# Designing a minibinder against a Porphyromonas DUF2023 protein

The site on this DUF2023 domain-containing protein from Porphyromonas posed a problem of mixed chemistry. Its largely helical surface placed arginines and acidic residues beside aromatic and aliphatic side chains, so a binder had to cover greasy patches while accommodating the charges around them.

Target sequence: MSTEWVMLSDKVYEFQKGIRPLFLCTVSREVAPLLMRRLERAGIAYHLEEISSVSPRVNLFFGKKLCIAIISEMVRGRSLTMLSPEEDFILGTLLGYDTCQQCERYQRRKQSMRQVAAS

Starting binder, 94 residues: GPRTPEQARALAERYAGYARDDLIDLMEVEDPRQRRLLFEQIAAHFNAIAALFAGQGNTEAADRMRRLIGEMLEQESIALVEELFALFDEAIRR

The predicted pose of the binder on its target:
Amino acid sequence: MSTEWVMLSDKVYEFQKGIRPLFLCTVSREVAPLLMRRLERAGIAYHLEEISSVSPRVNLFFGKKLCIAIISEMVRGRSLTMLSPEEDFILGTLLGYDTCQQCERYQRRKQSMRQVAAS
Amino acid sequence: GPRTPEQARALAERYAGYARDDLIDLMEVEDPRQRRLLFEQIAAHFNAIAALFAGQGNTEAADRMRRLIGEMLEQESIALVEELFALFDEAIRR
């Protein structure tokens, strides 16, 4: 038995309680259609994004309609690792990640870009 | 600290609700692979309930539930899902 299914159910529950406006799950390609059906029945907006063509898992964002519209436009067809430091910061903030950690991550990524540009 | 009986009951009822939602989806799905995945979701939620029962000292209900989950998965039986809900109802009243 896997606790992964309970964690997915908890995220949908937390959204319905209004805890956060945007959630991200990484789920198997087989589970994604079932979760999307559940979200559609509940009237919850979502966006499915590939991790890679060979990955057995996909990223499923769900949440408030406006958040999903922003995220789907921002990530459109790209790996999350390809987001700019600014895009990554926006995503982390919407997902409710720790602000100090997001600030530190942003600075590290900007410094890496400066080093590449200076070479 | 450890969960109070009230906290454990509230979580168990929440997880039973998740299993109820799984059953609703299962009644709408015809694809055999997707049906199997939904039975596995029901199993995961009832296993979480069994763990709550065990953590509160109700090892008998936990063991009965785990055995019934195994049978439900082997047979892919909606009737055994209903028996799991009946066992839950019986155990939660104690």
């Amino acid at each position: 038995m896997s606790t992964e299914w309970v964690m997915l159910s908890d995220k949908v529950y937390e959204f319905q309680k209004g805890i956060r406006p945007l959630f991200l799950c990484t789920v198997s390609r087989e589970v994604a259609p079932l979760l999307m059906r559940r979200l559609e029945r509940a009237g919850i907006a979502y966006h499915l994004e590939e991790i890679s063509s060979v990955s057995p898992r996909v990223n499923l964002f769900f949440g408030k309609k406006l958040c999903i519209a922003i995220i789907s436009e921002m990530v459109r067809g790209r790996s999350l690792t390809m987001l700019s430091p600014e895009e990554d910061f926006i995503l982390g903030t919407l997902l409710g990640y720790d602000t100090c950690q997001q600030c530190e991550r942003y600075q590290r990524r900007k410094q890496s870009m400066r080093q590449v540009a200076a070479s | 600290g450890p969960r109070t009986p009230e906290q454990a009951r509230a979580l168990a009822e929440r997880y039973a609700g998740y299993a109820r939602d799984d059953l609703i989806d299962l009644m709408e799905v015809e694809d055999p692979r997707q049906r199997r995945l939904l039975f596995e979701q029901i199993a995961a939620h009832f296993n979480a309930i069994a763990a709550l029962f065990a953590g509160q000292g109700n090892t008998e209900a936990a063991d009965r539930m785990r055995r019934l989950i195994g049978e439900m998965l082997e047979q892919e039986s909606i009737a055994l899902v209903e028996e799991l809900f009946a066992l839950f109802d019986e155990a939660i009243r104690r």

Each round applied substitutions to the incumbent, the best binder so far, and was judged against it. All structures and binding outcomes here were computed, and none was measured.

## 1. Positions 18, 21, 22 and 25

Changing binder Tyr18 to Lys, Asp21 to Glu, Asp22 to Ser and Asp25 to Ser caused a large predicted loss. In the first helix, Tyr18 had lain against target Ser9, Asp10 and Tyr13, hydrogen bonding to Asp10. Asp21 had touched target Arg38, while Asp22 formed a salt bridge with Arg38 and Asp25 with Arg38 and Arg41. The variant could not be placed reliably, and no single substitution could be blamed.

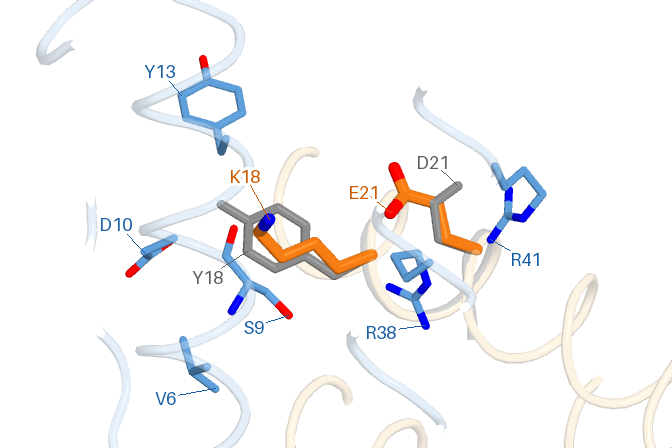
Tyr18 to Lys and Asp21 to Glu, laid onto the earlier pose near target Asp10, Tyr13, Arg38 and Arg41, with old side chains gray, new ones orange and target residues blue. Throughout, dashed lines are the polar contacts of just the one model drawn; the text follows the consensus of the predictions, so the two can differ.

## 2. Position 22

Binder Asp22 to Tyr was predicted to be very harmful, leaving no dependable binding pose. A bulky neutral ring cannot replace the salt bridge to target Arg38, so lost charge pairing, crowding or both were probably responsible.

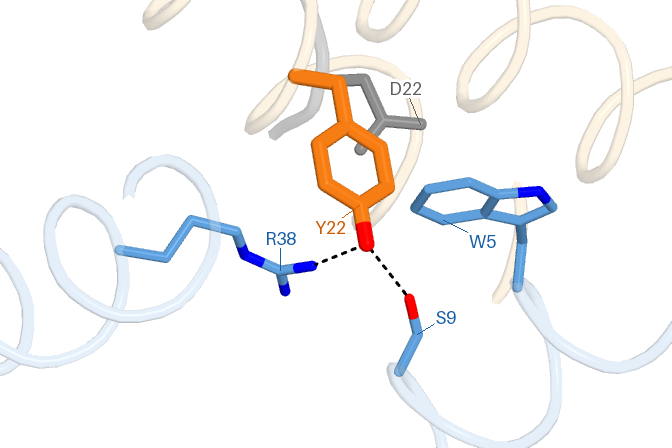
Asp22 to Tyr, with target Trp5, Ser9 and Arg38.

## 3. Position 76

With binder Glu76 changed to Gly, predicted binding was greatly improved, and this variant became the incumbent. Neither residue made lasting contact with the target from this loop, so contacts did not explain the gain. Glycine may have suited the loop's backbone shape.

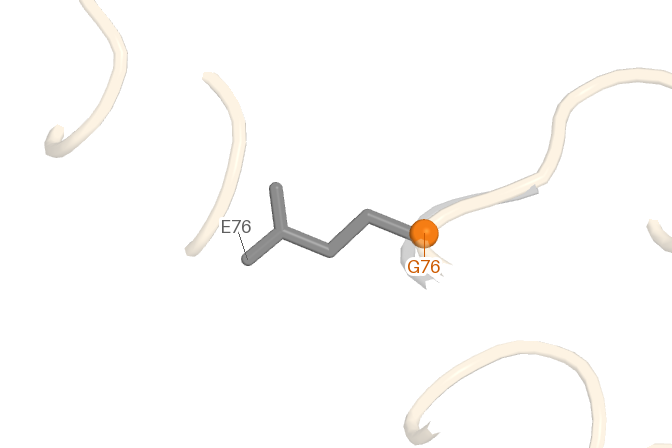
Glu76 to Gly, with no target residue near enough to be drawn.

## 4. Position 18

Binder Tyr18 to Gln brought a large predicted loss and an uncertain pose. Glutamine can donate a hydrogen bond, but it lacks the flat ring that had rested on target Ser9, Asp10 and Tyr13. Polarity alone was apparently insufficient here.

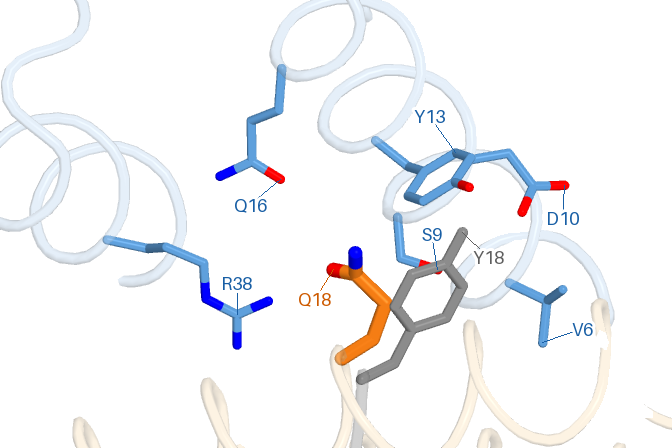
Tyr18 to Gln, with target Ser9, Asp10 and Tyr13.

## 5. Positions 18 and 41

Predicted binding fell sharply when binder Tyr18 to Ile was combined with Gln41 to Asn, and no credible pose emerged. Isoleucine could not supply the hydrogen bond to target Asp10, and the shorter asparagine might have fallen short of target Trp5, which Gln41 had touched from the second helix. Either could have contributed.

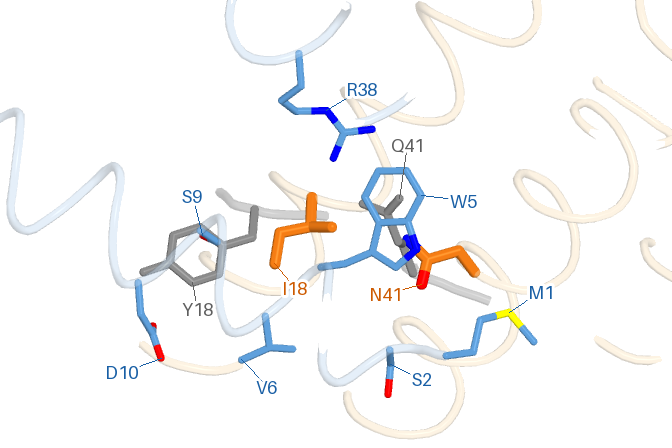
Tyr18 to Ile and Gln41 to Asn, with target Trp5, Ser9 and Asp10.

## 6. Position 25

Binder Asp25 to Trp was predicted to be severely harmful. The small carboxylate had paired with target Arg38 and Arg41, whereas the indole brought bulk without charge. The model found no convincing placement, suggesting that this position depended on charge, compactness or both.

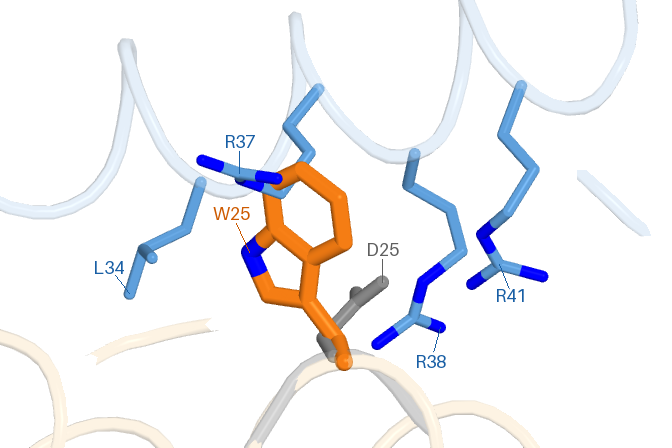
Asp25 to Trp, laid onto the earlier pose beside target Arg37, Arg38 and Arg41.

## 7. Positions 37 and 41

Binder Leu37 to Ile together with Gln41 to Phe gave a predicted gain, and both entered the incumbent. Ile37 kept leucine's contacts with target Glu30 and Leu34. Phe41 retained target Trp5 and also reached Val31 and Leu34, while binder His45 newly touched Trp5. Fuller coverage of this hydrophobic patch was a plausible explanation, although neither substitution was tested alone.

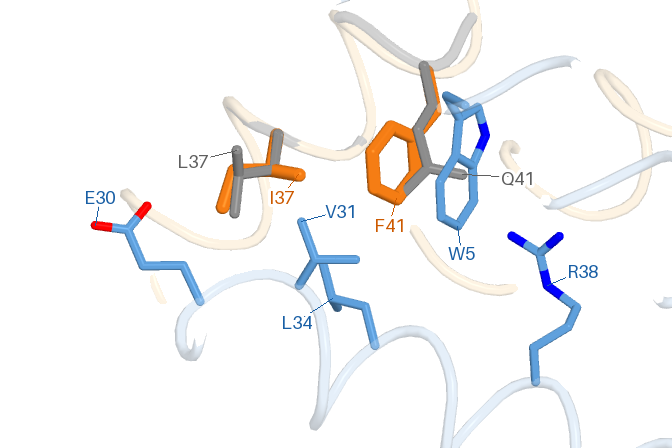
Gln41 to Phe and Leu37 to Ile, with target Trp5, Glu30, Val31 and Leu34.

## 8. Positions 25, 28, 34 and 41

A large predicted loss followed binder Asp25 to Gln, Glu28 to Ile, Gln34 to Val and Phe41 to Ile. In the incumbent, Asp25 paired with target Arg37, Arg38 and Arg41, Glu28 paired with Arg37, and Gln34 and Phe41 both leaned on target Leu34. The variant removed those charges and the phenyl ring together, and its pose was too uncertain to separate the effects.

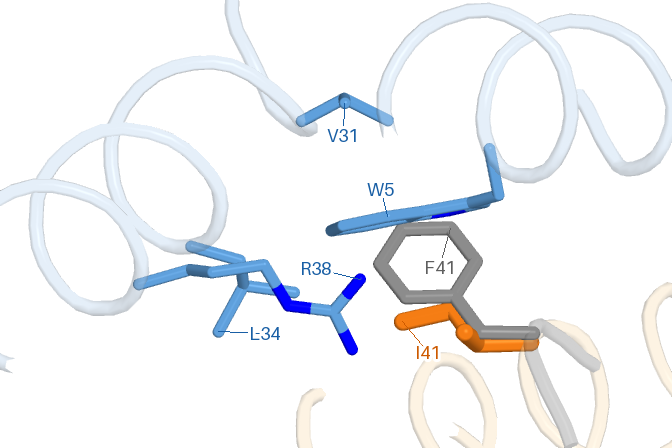
Phe41 to Ile, with target Trp5, Val31 and Leu34.

## 9. Position 16

Binder Ala16 to Leu left predicted binding essentially unchanged, and the incumbent kept alanine. Although this position lay in the first helix, neither side chain consistently met the target, which probably explained its tolerance.

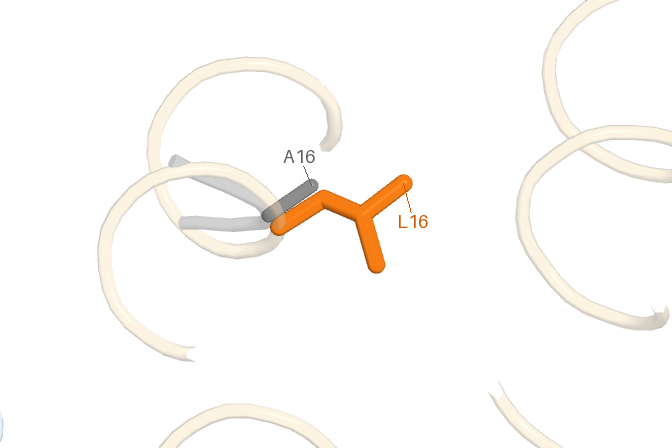
Ala16 to Leu, with no target residue within drawing range.

## 10. Positions 18 and 28

Predicted binding was reduced by binder Tyr18 to Val with Glu28 to Ala. Val18 still touched target Ser9 but lost Tyr13 and the hydrogen bond to Asp10. Ala28 only grazed target Arg37, where glutamate had formed a salt bridge. Binder Tyr15 picked up a hydrogen bond to Asp10, apparently too little to compensate.

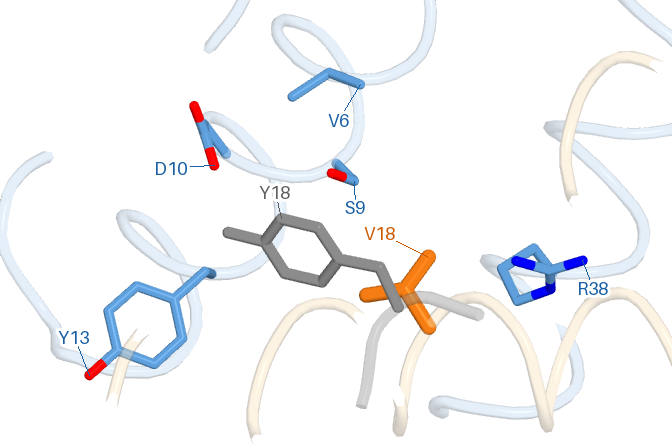
Tyr18 to Val, with target Ser9, Asp10 and Tyr13.

## 11. Positions 21 and 28

Pairing binder Asp21 to Ser with Glu28 to Tyr produced a predicted loss. Ser21 preserved the contact with target Arg38 and a backbone hydrogen bond to Arg41, but not the salt bridge that aspartate made to Arg41 in the incumbent. Tyr28 hardly reached target Arg37. Both removed an acid from beside an arginine, the likely shared cost.

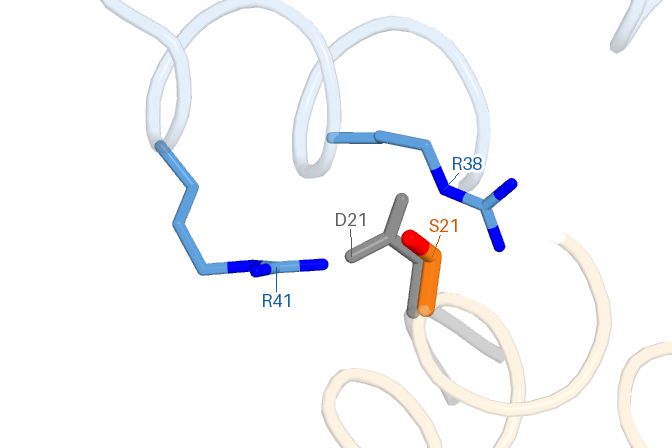
Asp21 to Ser, with target Arg38 and Arg41.

## 12. Positions 25 and 38

Binder Asp25 to Glu and Leu38 to Ile were together predicted to be harmful. Ile38 still touched target Leu34. Glu25 rested against target Leu34 and Arg37 but kept a salt bridge only to Arg38, and binder Glu28 lost its pairing with Arg37. Since charge was conserved, the extra methylene may have misplaced the carboxylate, though an effect of Ile38 could not be excluded.

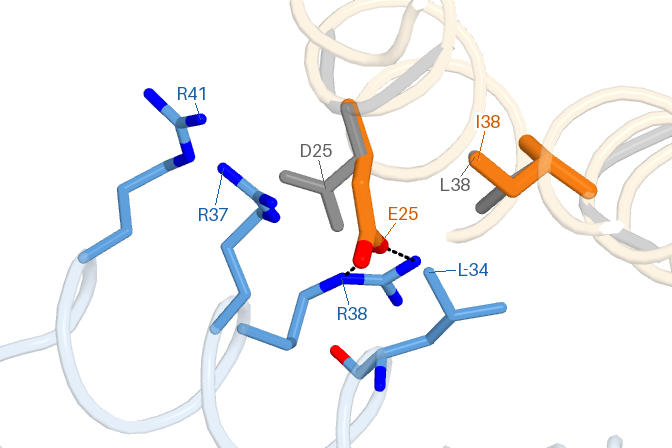
Asp25 to Glu and Leu38 to Ile, with target Leu34, Arg37, Arg38 and Arg41.

## 13. Positions 25 and 44

Changing binder Asp25 to Phe and Ala44 to Lys greatly reduced predicted binding. Phe25 lay against target Arg37, Arg38 and Arg41 without any salt bridge, and Lys44 touched target Val6 where alanine had touched Ser2. Binder Asp22 gained contact with target Trp5, but Asp21 slipped off Arg38 and Val29 off Arg37. Packing seemed a poor replacement for charge pairing, although Lys44 may have shared the blame.

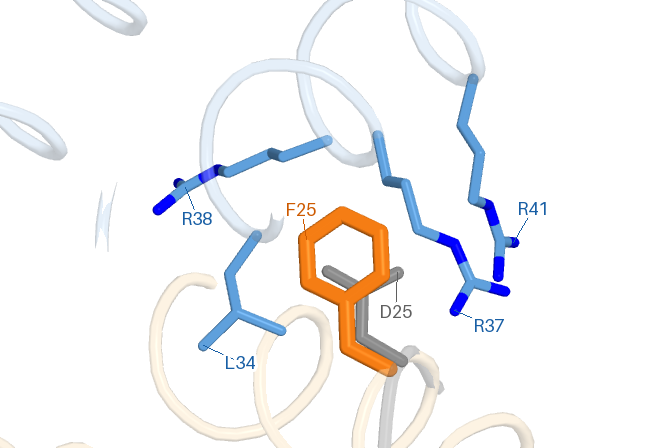
Asp25 to Phe, with target Arg37, Arg38 and Arg41.

## 14. Positions 24 and 45

Binder Ile24 to Trp with His45 to Tyr led to a large predicted loss. Trp24 scarcely met target Arg41, against which isoleucine had packed. Tyr45 kept histidine's contacts with target Trp5, Val6 and Ser9 and added a hydrogen bond to the Trp5 backbone. Binder Phe41, however, left target Leu34 and touched Met1, hinting that the larger rings had shifted the fit.

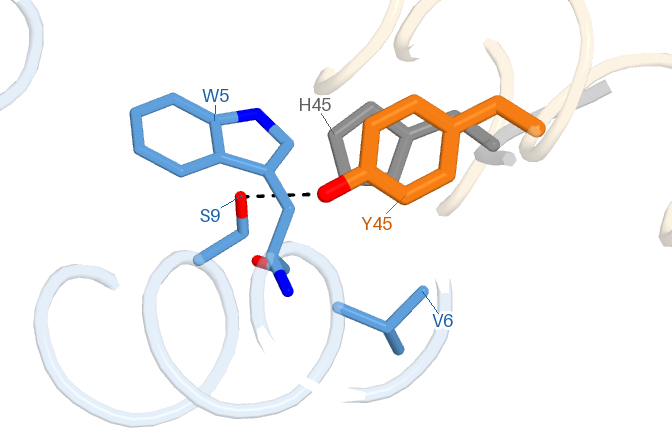
His45 to Tyr, with target Trp5, Val6 and Ser9.

## 15. Positions 18, 21, 37 and 90

Predicted binding was improved by binder Tyr18 to His, Asp21 to Glu, Ile37 to Leu and Glu90 to Arg, and all were carried forward. His18 kept a ring against target Ser9 and Tyr13 and still hydrogen bonded to Asp10. Glu21 preserved the interactions with target Arg38 and Arg41, and Leu37 those with Glu30 and Leu34. Arg90, in the fourth helix, had no persistent target contact.

Binder Phe41 lost touch with target Val31, and His45 with Trp5 and Ser9. The contacts therefore did not account for the gain, and no individual substitution could be credited.

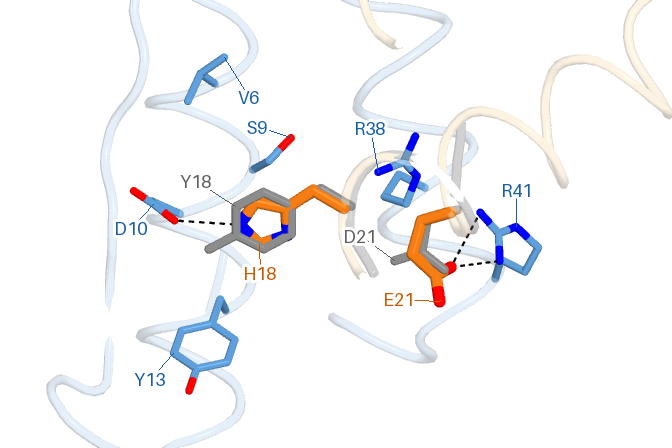
Tyr18 to His and Asp21 to Glu, with target Ser9, Asp10, Tyr13, Arg38 and Arg41.

## 16. Positions 22 and 24

Binder Asp22 to Glu alongside Ile24 to Leu gave a predicted loss. Glu22 kept the incumbent's hydrogen bond to target Trp5 but lost the salt bridge to Arg38. Leu24 still touched target Arg41, and binder Phe41 newly met Ser2. Poorer placement of the longer acid was a likely cause, though it was not tested alone.

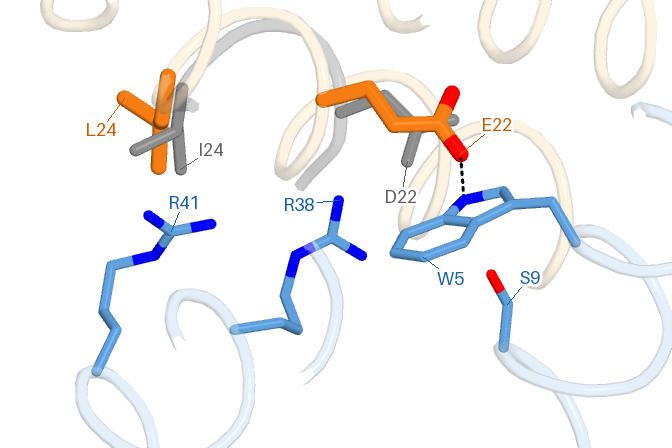
Asp22 to Glu and Ile24 to Leu, with target Trp5, Arg38 and Arg41.

## The overall best design

The round 15 design was the best, with a confidently modelled interface and predicted binding far above the start. It carried Tyr18 to His, Asp21 to Glu, Gln41 to Phe, Glu76 to Gly and Glu90 to Arg, with position 37 back at leucine.

Final binder: GPRTPEQARALAERYAGHAREDLIDLMEVEDPRQRRLLFEFIAAHFNAIAALFAGQGNTEAADRMRRLIGEMLEQGSIALVEELFALFDRAIRR

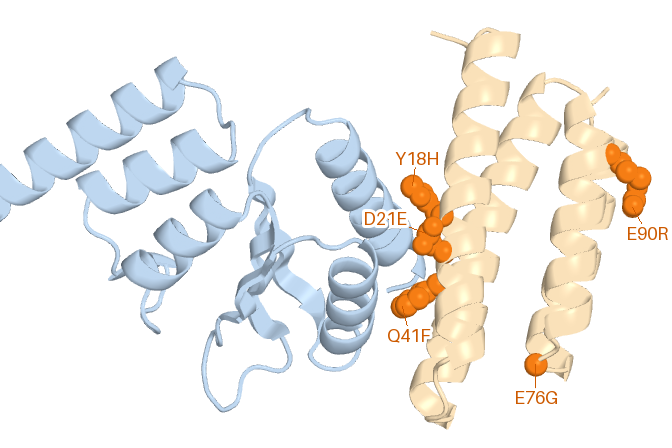
The final complex, with the target pale blue, the binder pale orange and side chains that differ from the start as orange spheres.

## What this target wants

The predictions favored an acidic binder face opposite target Arg37, Arg38 and Arg41, with aspartate at binder positions 22 and 25, either acid at 21 and glutamate at 28. At binder position 18, they favored a ring able to hydrogen bond, tyrosine or histidine, to cover target Ser9 and Tyr13 while engaging Asp10.

Over target Trp5 and Leu34, the preferred designs placed binder Phe41, with leucine or isoleucine at 37 also meeting Leu34. Binder Arg14 and Arg33 paired with target Asp10 and Glu30 but were never varied. Away from the interface, Gly76 gave the only predicted gain traceable to one substitution.

The predictions argued against neutralizing the binder's acidic face, lengthening Asp22 or Asp25, removing the ring at 18, or enlarging Ile24 and His45 together. Much of that evidence came from combined substitutions, and the clearest individual warnings were Tyr18 to Gln, Asp22 to Tyr and Asp25 to Trp.